User: The target is a bacterial calcium-binding protein.

Target sequence: GYGGNDTLRGDAGADTVYGGDGNDSIDGGADNDYLYGEAGDDRLLGGSGNDTLYGGNGNDTLEGGAGNDYLVGNEGSDTYVFNSGWGQDSIYNYDTSTGRSDVIAFGDGIATDQLWFRRVNADLEVSVIGSTDKTTISNWYSGAAYHVDQFTTADGKRLLDTQVDSLVQAMASFSPPASGQSTLPQNYRDALESVIAANWK

Starting minibinder: EKKINLLKDLSPEDKAKLIKLGKEALKEELPEDYMHKHMDKPPVPLMKLFRKKVDEVGGDGNQMTKFLEQAMEQIFEEAKKELEKE

A model of the two together, with the target as the first chain:
Amino acid sequence: GYGGNDTLRGDAGADTVYGGDGNDSIDGGADNDYLYGEAGDDRLLGGSGNDTLYGGNGNDTLEGGAGNDYLVGNEGSDTYVFNSGWGQDSIYNYDTSTGRSDVIAFGDGIATDQLWFRRVNADLEVSVIGSTDKTTISNWYSGAAYHVDQFTTADGKRLLDTQVDSLVQAMASFSPPASGQSTLPQNYRDALESVIAANWK
Amino acid sequence: EKKINLLKDLSPEDKAKLIKLGKEALKEELPEDYMHKHMDKPPVPLMKLFRKKVDEVGGDGNQMTKFLEQAMEQIFEEAKKELEKE
């Protein structure tokens, strides 16, 4: 589909799907897929497997799905969707477009007090406590063009990019909770609960 | 810091195509990181090679970013060398 609004599905074993112009919906399915929305406001779903998603120009929605995915929104106001079981993903969000509003949206069951924010070299790492789910926003600390503008949870809370470092600094005083711990230990909660509540609105 | 030759496993044809893109960027005086920052349709053979390498080492999605950054640097280095011979 190249000039219209298309719905495209990759076969099992499909390698590369191009949306073309128009507002497209692309589902990669199983296996490692390469999805390119190109121009227009596109919806890209990687599915299972280790997928590569490029939104292109326009306001795109990218969901890697399960597996270790590589997500690039490019220019425009893009939304990166993460539902439980998303694996270990990376976002490369270099975006200098005027009026951009790039968003990381966490799905149902992911609460603000389950999200752990950590600086790793130049990158921002966001993970779910008690899970292996993690996304790295590449080069966050190299410049504001690499930021998403906000993070959201399904219950309506919002964290602005300018408030991220309040969480990172507060959490840096602790080791991340051990694998298998789905809730914060009491001493962590005592130290962090107010900072989380002050920044997630 | 490790300078692994990430381009060695590309076919000579694919490597030449990437170096040609690097030469074009240099002739337009685009910065070294321009290709990575503005790439909305990366060369499929490059992406497949790097996905294979990431999977071989058990890497997460961030390893893709690191390989791409290193590969763009290597493409630019090779393109500079070829333009200097002209």
């Amino acid at each position: 589909g190249y000039g219209g609004n298309d719905t495209l599905r990759g076969d099992a074993g499909a390698d590369t799907v191009y949306g073309g112009d128009g507002n497209d919906s692309i589902d990669g399915g199983a296996d490692n897929d390469y999805l390119y929305g190109e121009a227009g406001d596109d919806r890209l779903l990687g599915g299972s497997g280790n997928d590569t998603l490029y939104g292109g120009n326009g306001n795109d929605t990218l969901e890697g799905g399960a597996g270790n995915d590589y997500l690039v929104g490019n220019e425009g106001s893009d939304t990166y969707v993460f539902n439980s079981g998303w694996g270990q993903d990376s976002i490369y969000n270099y975006d200098t477009s005027t009026g951009r509003s790039d968003v990381i949206a966490f799905g149902d069951g992911i609460a603000t007090d389950q999200l752990w924010f950590r600086r790793v070299n130049a990158d921002l790492e966001v993970s779910v406590i008690g899970s292996t789910d993690k996304t790295t926003i590449s080069n966050w600390y190299s410049g504001a063009a690499y930021h998403v503008d906000q993070f959201t949870t399904a219950d309506g809370k919002r964290l602005l990019d300018t408030q991220v470092d309040s969480l990172v600094q507060a959490m840096a005083s602790f080791s991340p909770p051990a694998s298998g711990q789905s809730t914060l230990p009491q001493n962590y909660r005592d130290a962090l609960e107010s900072v989380i509540a002050a920044n997630w609105k | 810091e490790k300078k692994i030759n990430l381009l060695k496993d590309l076919s000579p044809e694919d490597k030449a195509k990437l170096i040609k893109l690097g030469k074009e960027a240099l002739k337009e005086e685009l910065p070294e990181d321009y290709m990575h920052k503005h790439m909305d349709k990366p060369p499929v053979p490059l992406m497949k090679l790097f996905r294979k390498k990431v999977d071989e080492v058990g890497g997460d999605g961030n390893q893709m970013t690191k390989f791409l950054e290193q590969a763009m640097e290597q493409i630019f280095e090779e393109a500079k060398k070829e333009l200097e011979k002209e």

Every effect here comes from computed structures and their predicted interfaces, with no experimental confirmation.

The first round puts isoleucine in place of the binder's His38, asparagine in place of Lys41 and methionine in place of Thr65. On the target, His38 grazes Tyr94, Lys41 meets Tyr18 and pairs with Glu38, and Thr65 touches Tyr92 and hydrogen-bonds to Ser138. Gain or loss?

Advisor: A predicted loss, with no reliable placement of the binder. Giving up the salt bridge or the threonine hydroxyl may contribute.

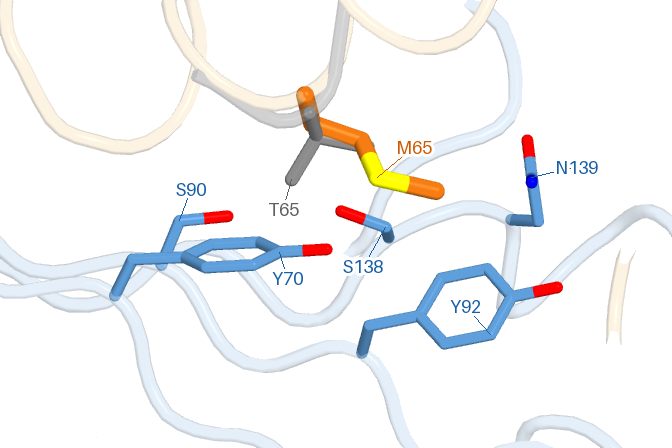
Methionine (orange) in place of Thr65 (gray), near target Tyr92 and Ser138 (blue). The close-ups each come from a single predicted structure, whose polar contacts are dashed; the description keeps to bonds found in a majority of the models.

User: Would methionine in place of His36, tyrosine in place of Arg51 and leucine in place of Gly59 loosen the hold? His36, in helix 2, bonds to target Tyr70 and touches Tyr92. Arg51, in helix 3, bonds to the target backbone at Asp51 and Asn68, which Gly59 brushes.

Advisor: Yes, greatly, by prediction. No dependable pose emerges, perhaps because two polar anchors change together.

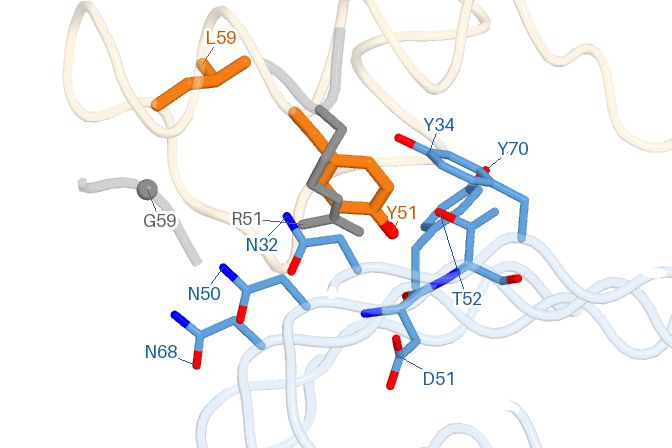
Tyr51 and Leu59 overlaid on the earlier pose, near target Asp51 and Asn68.

User: Could valine in place of Phe50 and glutamate in place of Asp55, both in helix 3, boost affinity? Phe50 has no lasting contact, and Asp55 skims target Asn32 and Asn50.

Advisor: Yes, a boost is predicted, making this the reference. Glu55 hydrogen-bonds to both asparagines, plausibly thanks to its longer reach. Val50 makes no stable contact, though its share cannot be separated.

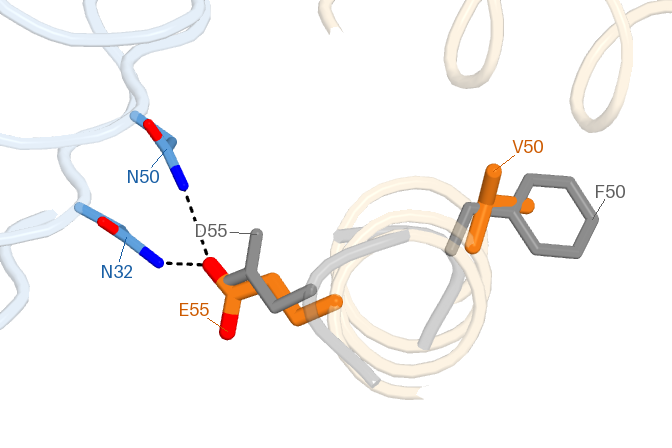
Glu55 and Val50, with target Asn32 and Asn50.

User: Is lysine in place of Gly58, with asparagine in place of Asp60, a gain or a loss? In this loop, Gly58 lacks a partner and Asp60 pairs with target Lys134.

Advisor: A large predicted loss, without a trustworthy pose. Losing the charge pair or the glycine's flexibility could be responsible.

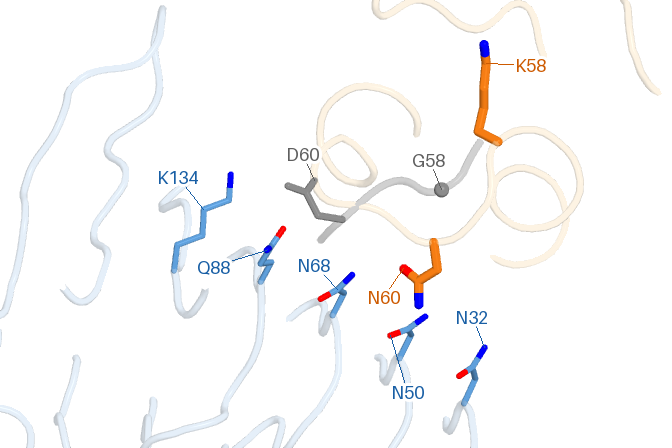
Lys58 and Asn60 overlaid on the earlier pose, near target Gln88 and Lys134.

User: Would isoleucine in place of Pro42, asparagine in place of Asp60 and leucine in place of Gln63 weaken binding? Loop residue Pro42 touches target Tyr54, Asp60 pairs with Lys134, and Gln63 has no regular partner.

Advisor: No, predicted binding is much tighter, and this becomes the reference. Asn60 rests against target Gln88, while Ile42 and Leu63 make no lasting contact. The binder's Leu30 and Asp33 now reach target Tyr94, and Asp33 bonds to Tyr92, suggesting a shifted fit. The salt bridge appears dispensable, which casts suspicion on Lys58 in the previous round.

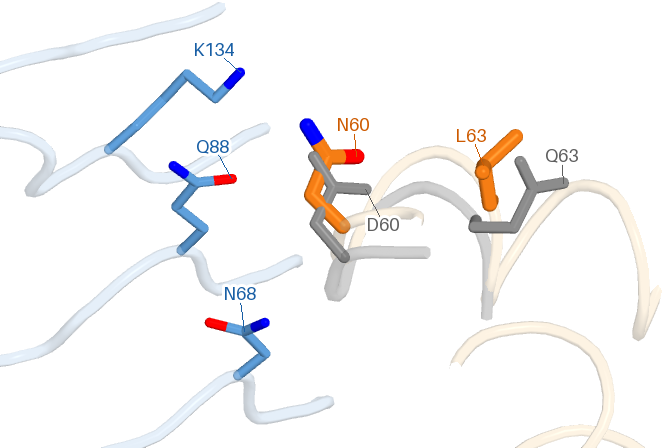
Asn60 and Leu63, with target Gln88 and Lys134.

User: Could arginine in place of Lys48 and tyrosine in place of Arg51 raise affinity? Lys48 lies against target Tyr34, and Arg51 touches Asn50 beside its backbone bonds.

Advisor: No, predicted affinity falls. Tyr51 bonds to target Thr52 and the backbone of Asp51 and Tyr70, but Arg48 only grazes Tyr34. The binder's Lys37 and Glu55 also lose hydrogen bonds, which may outweigh the gains.

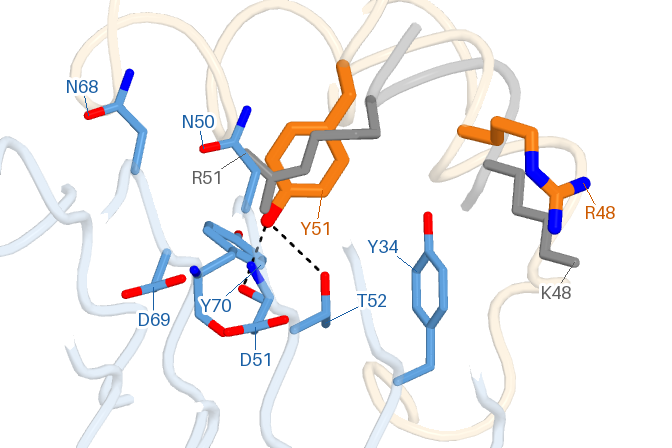
Tyr51 and Arg48, with target Tyr34, Thr52 and Tyr70.

User: How about arginine in place of both Asp33 and Lys37, with glycine in place of Met47? On the target, Asp33 bonds to Tyr92 and Tyr146, and Met47 covers Tyr34. Lys37 pairs with Glu75 and bonds through its backbone to Tyr54 and Asn74.

Advisor: A heavy predicted loss, with no settled pose. Arginine may be too bulky at 33, and glycine both removes packing and tends to destabilize helices.

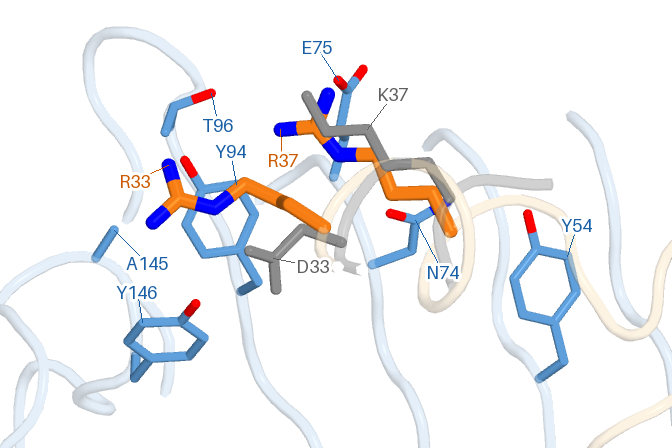
Arg33 and Arg37 overlaid on the earlier pose, near target Glu75 and Tyr146.

User: Would leucine in place of Lys37 and alanine in place of Glu55 loosen the hold? These residues engage target Glu75 and the Asn32–Asn50 pair, respectively.

Advisor: Yes, sharply, in the model. Leu37 lies against target Tyr94, Ala55 reaches nothing consistently, and the binder's Leu30 and Asp33 lose contacts. Neither nonpolar side chain can replace the polar links, a likely cost.

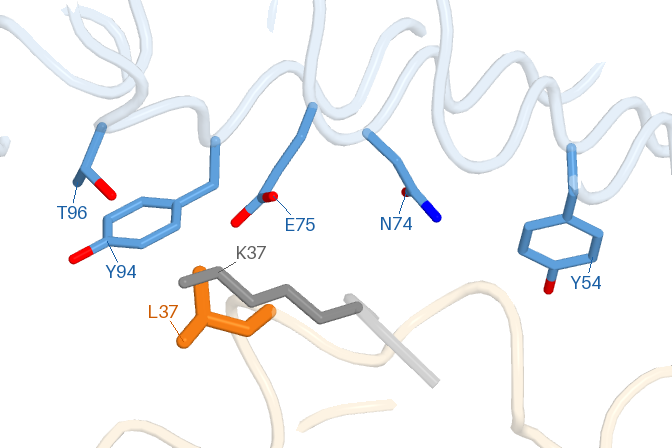
Leucine in place of Lys37, near target Glu75 and Tyr94.

User: Could tyrosine in place of Lys37, lysine in place of Asp40 and glutamine in place of Arg51 help? Lys37 and Arg51 hold their usual partners, while Asp40 touches target Tyr54 near the like-charged Glu38.

Advisor: No, expected binding drops steeply and the pose is uncertain. Any relief of repulsion at 40 may be swamped by the other changes.

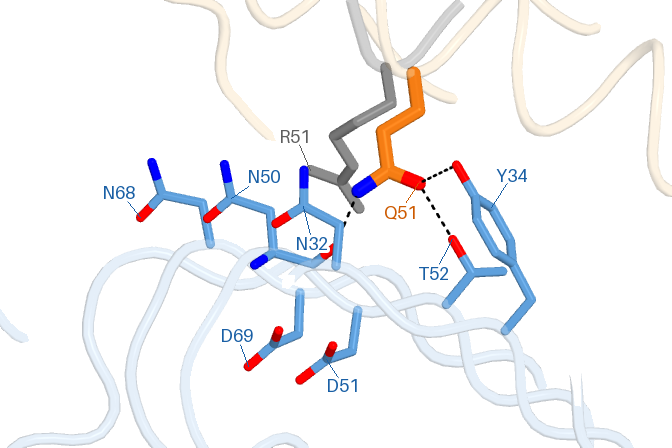
Glutamine in place of Arg51, near target Asn50 and Asn68.

User: Do aspartate in place of Glu32, which brushes target Tyr92, and arginine in place of Lys37, Glu75's partner, bring a gain or a loss?

Advisor: A large predicted loss, although both charges are preserved. Neither new residue holds a contact, and the binder's Asp33 loses its bonds to target Tyr92 and Tyr146. Helix 2 seems sensitive to shape as well as charge.

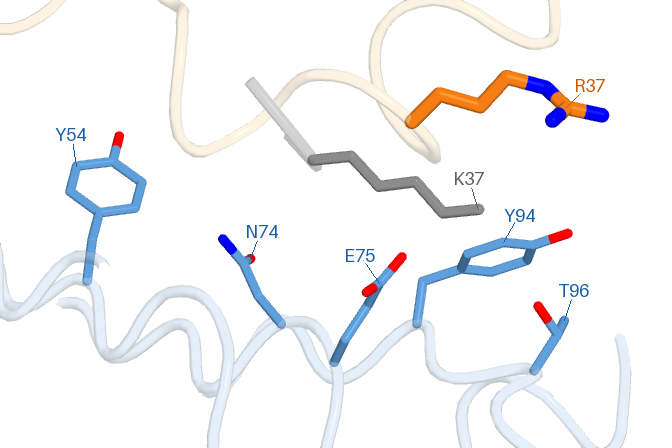
Arginine in place of Lys37, near target Asn74 and Glu75.

User: Would leucine in place of Asp33, isoleucine in place of His36 and tyrosine in place of Met64 weaken binding? Asp33 and His36 bond to target tyrosines, and Met64, in helix 4, leans on Tyr70.

Advisor: Yes, the prediction is far weaker, with no credible pose. Those tyrosines probably need partners for their hydroxyls, which leucine and isoleucine cannot supply.

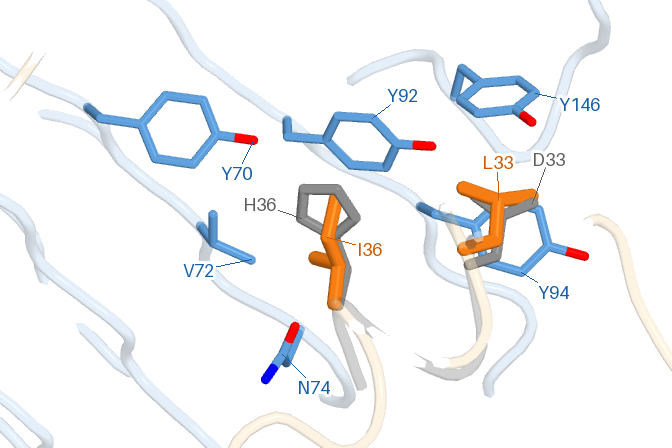
Ile36 and Leu33, with target Tyr70, Tyr92 and Tyr146.

User: Could phenylalanine in place of His36, histidine in place of Arg51 and isoleucine in place of Met64 improve affinity? His36 and Met64 meet target Tyr70, and Arg51 reaches the nearby backbone.

Advisor: No, modelled binding is much poorer and the placement unresolved. Phenylalanine keeps a ring without its hydrogen-bonding nitrogens, and histidine may be too short at 51.

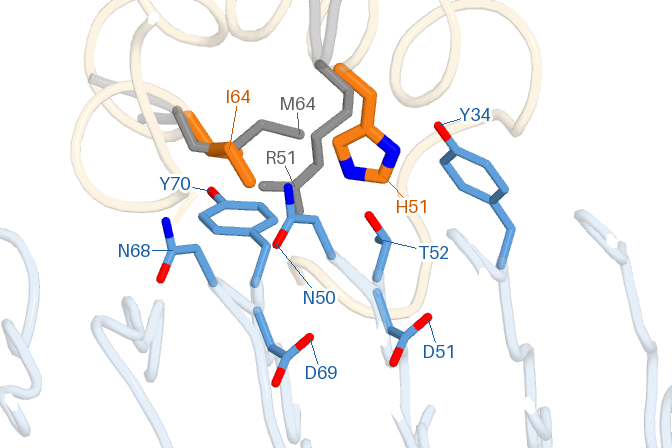
His51 and Ile64 overlaid on the earlier pose, near target Asn68 and Tyr70.

User: What about arginine in place of Lys37 and tryptophan in place of Arg51, the partners of target Glu75 and the Asp51 and Asn68 backbone?

Advisor: A predicted wash, so the reference stays. Arg37 again finds no stable partner, but Trp51 bonds to target Thr52 and spreads over Tyr34, Asn50, Asn68, Asp69 and Tyr70. Its broad ring may offset the lost links.

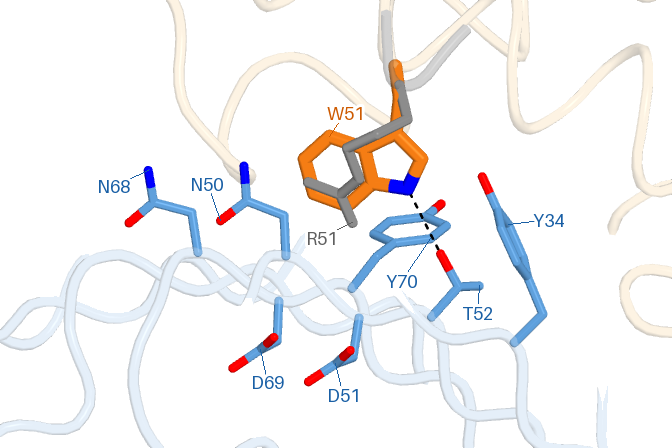
Tryptophan in place of Arg51, near target Tyr34, Thr52 and Tyr70.

User: Would lysine in place of Glu32, leucine in place of Met39 and tyrosine in place of Lys48 loosen the hold? On the target, Glu32 skims Tyr92, Met39 touches Tyr54 and Val72, and Lys48 meets Tyr34.

Advisor: Yes, greatly, by prediction. Leu39 keeps its partners and adds target Tyr92, but Lys32 has none and Tyr48 hardly reaches Tyr34. The binder's Asp33 again loses its hydrogen bonds, a plausible cause.

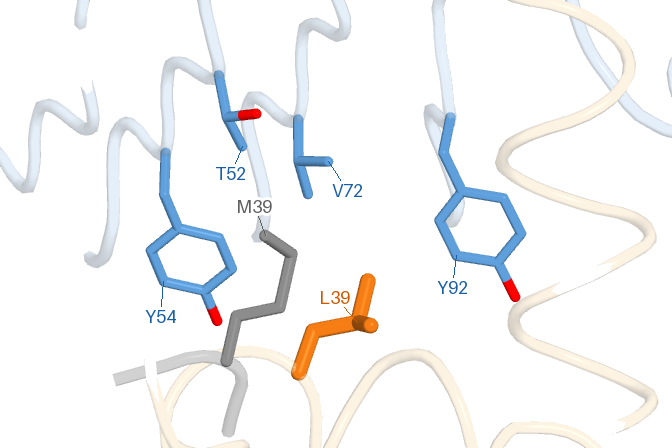
Leucine in place of Met39, near target Tyr54, Val72 and Tyr92.

User: Could tyrosine in place of His36, leucine in place of Arg51 and aspartate in place of Asn60 strengthen binding? The originals contact target Tyr70, Asn50 and Gln88, respectively.

Advisor: No, it is predicted to fall sharply, without a convincing pose. Leucine cannot make arginine's hydrogen bonds, though any of these substitutions could matter.

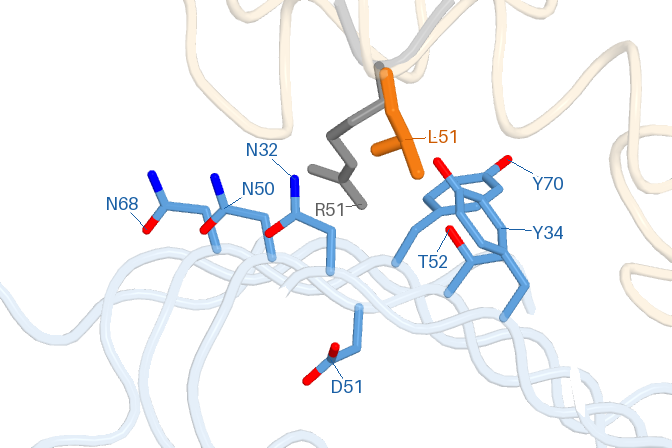
Leu51 overlaid on the earlier pose, near target Asn50 and Asn68.

User: Is tryptophan in place of His36, with leucine in place of both Lys48 and Asn62, a gain or a loss? The originals touch target Tyr70, Tyr34 and Thr136, respectively.

Advisor: A large predicted loss, and the binder cannot be placed reliably. Tryptophan may crowd the target's tyrosines, but its effect is not isolated.

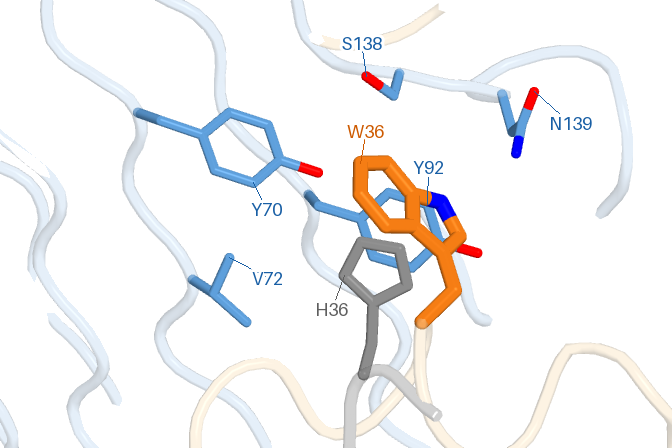
Trp36 overlaid on the earlier pose, near target Tyr70 and Tyr92.

User: Would asparagine in place of both Asp33 and Leu49, with tyrosine in place of Thr65, loosen the hold? Asp33 bonds to target Tyr92 and Tyr146, Leu49 has no lasting partner, and Thr65, in helix 4, touches Tyr92 and bonds to Ser138.

Advisor: No, the predicted hold tightens, and this becomes the reference. Asn33 preserves both bonds, and Asn49 stays out of contact. Tyr65 nestles against target Tyr70, Tyr92 and Ser138 and bonds to Asn139, so its ring and hydroxyl plausibly drive the gain.

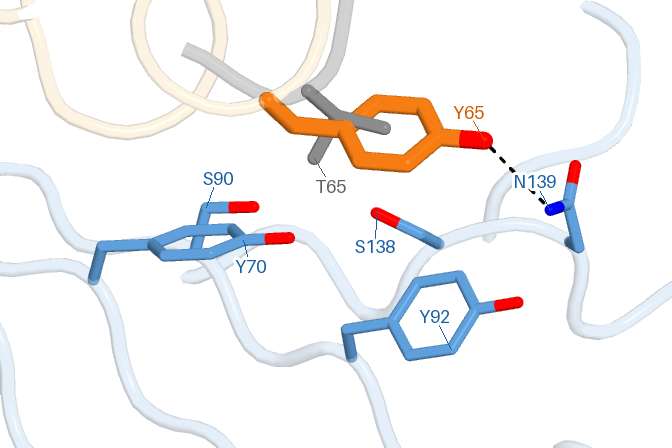
Tyrosine in place of Thr65, near target Tyr70, Tyr92 and Asn139.

User: Which design comes out best, and what does this target want?

Advisor: That last variant, which combines the substitutions of rounds 3, 5 and 17, is predicted to bind far better than the start.

Final sequence: EKKINLLKDLSPEDKAKLIKLGKEALKEELPENYMHKHMDKIPVPLMKNVRKKVEEVGGNGNLMYKFLEQAMEQIFEEAKKELEKE

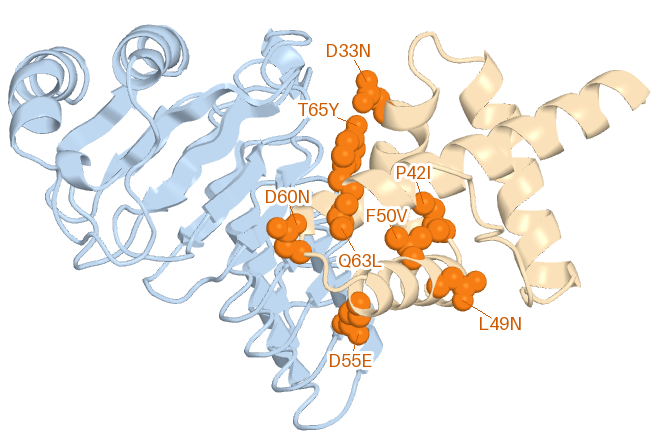
The final complex, with the target pale blue, the binder pale orange and changed side chains as orange spheres.

The predictions favor covering the target's tyrosine-rich strands while hydrogen-bonding to their hydroxyls and neighboring polar groups. In binder helix 2, that means a compact polar residue at 33, histidine at 36 and lysine at 37. Met39, Val44, Met47, Lys48, Met64 and Leu68 supply packing. Position 51 suits arginine, or possibly tryptophan, while glutamate at 55, asparagine at 60 and tyrosine at 65 complete the interface.

The predictions discourage swapping polar anchors for purely hydrophobic side chains, or disturbing helix 2 around positions 32 to 37, unless the hydrogen bonds survive. Every round combines substitutions, so each individual preference remains an inference.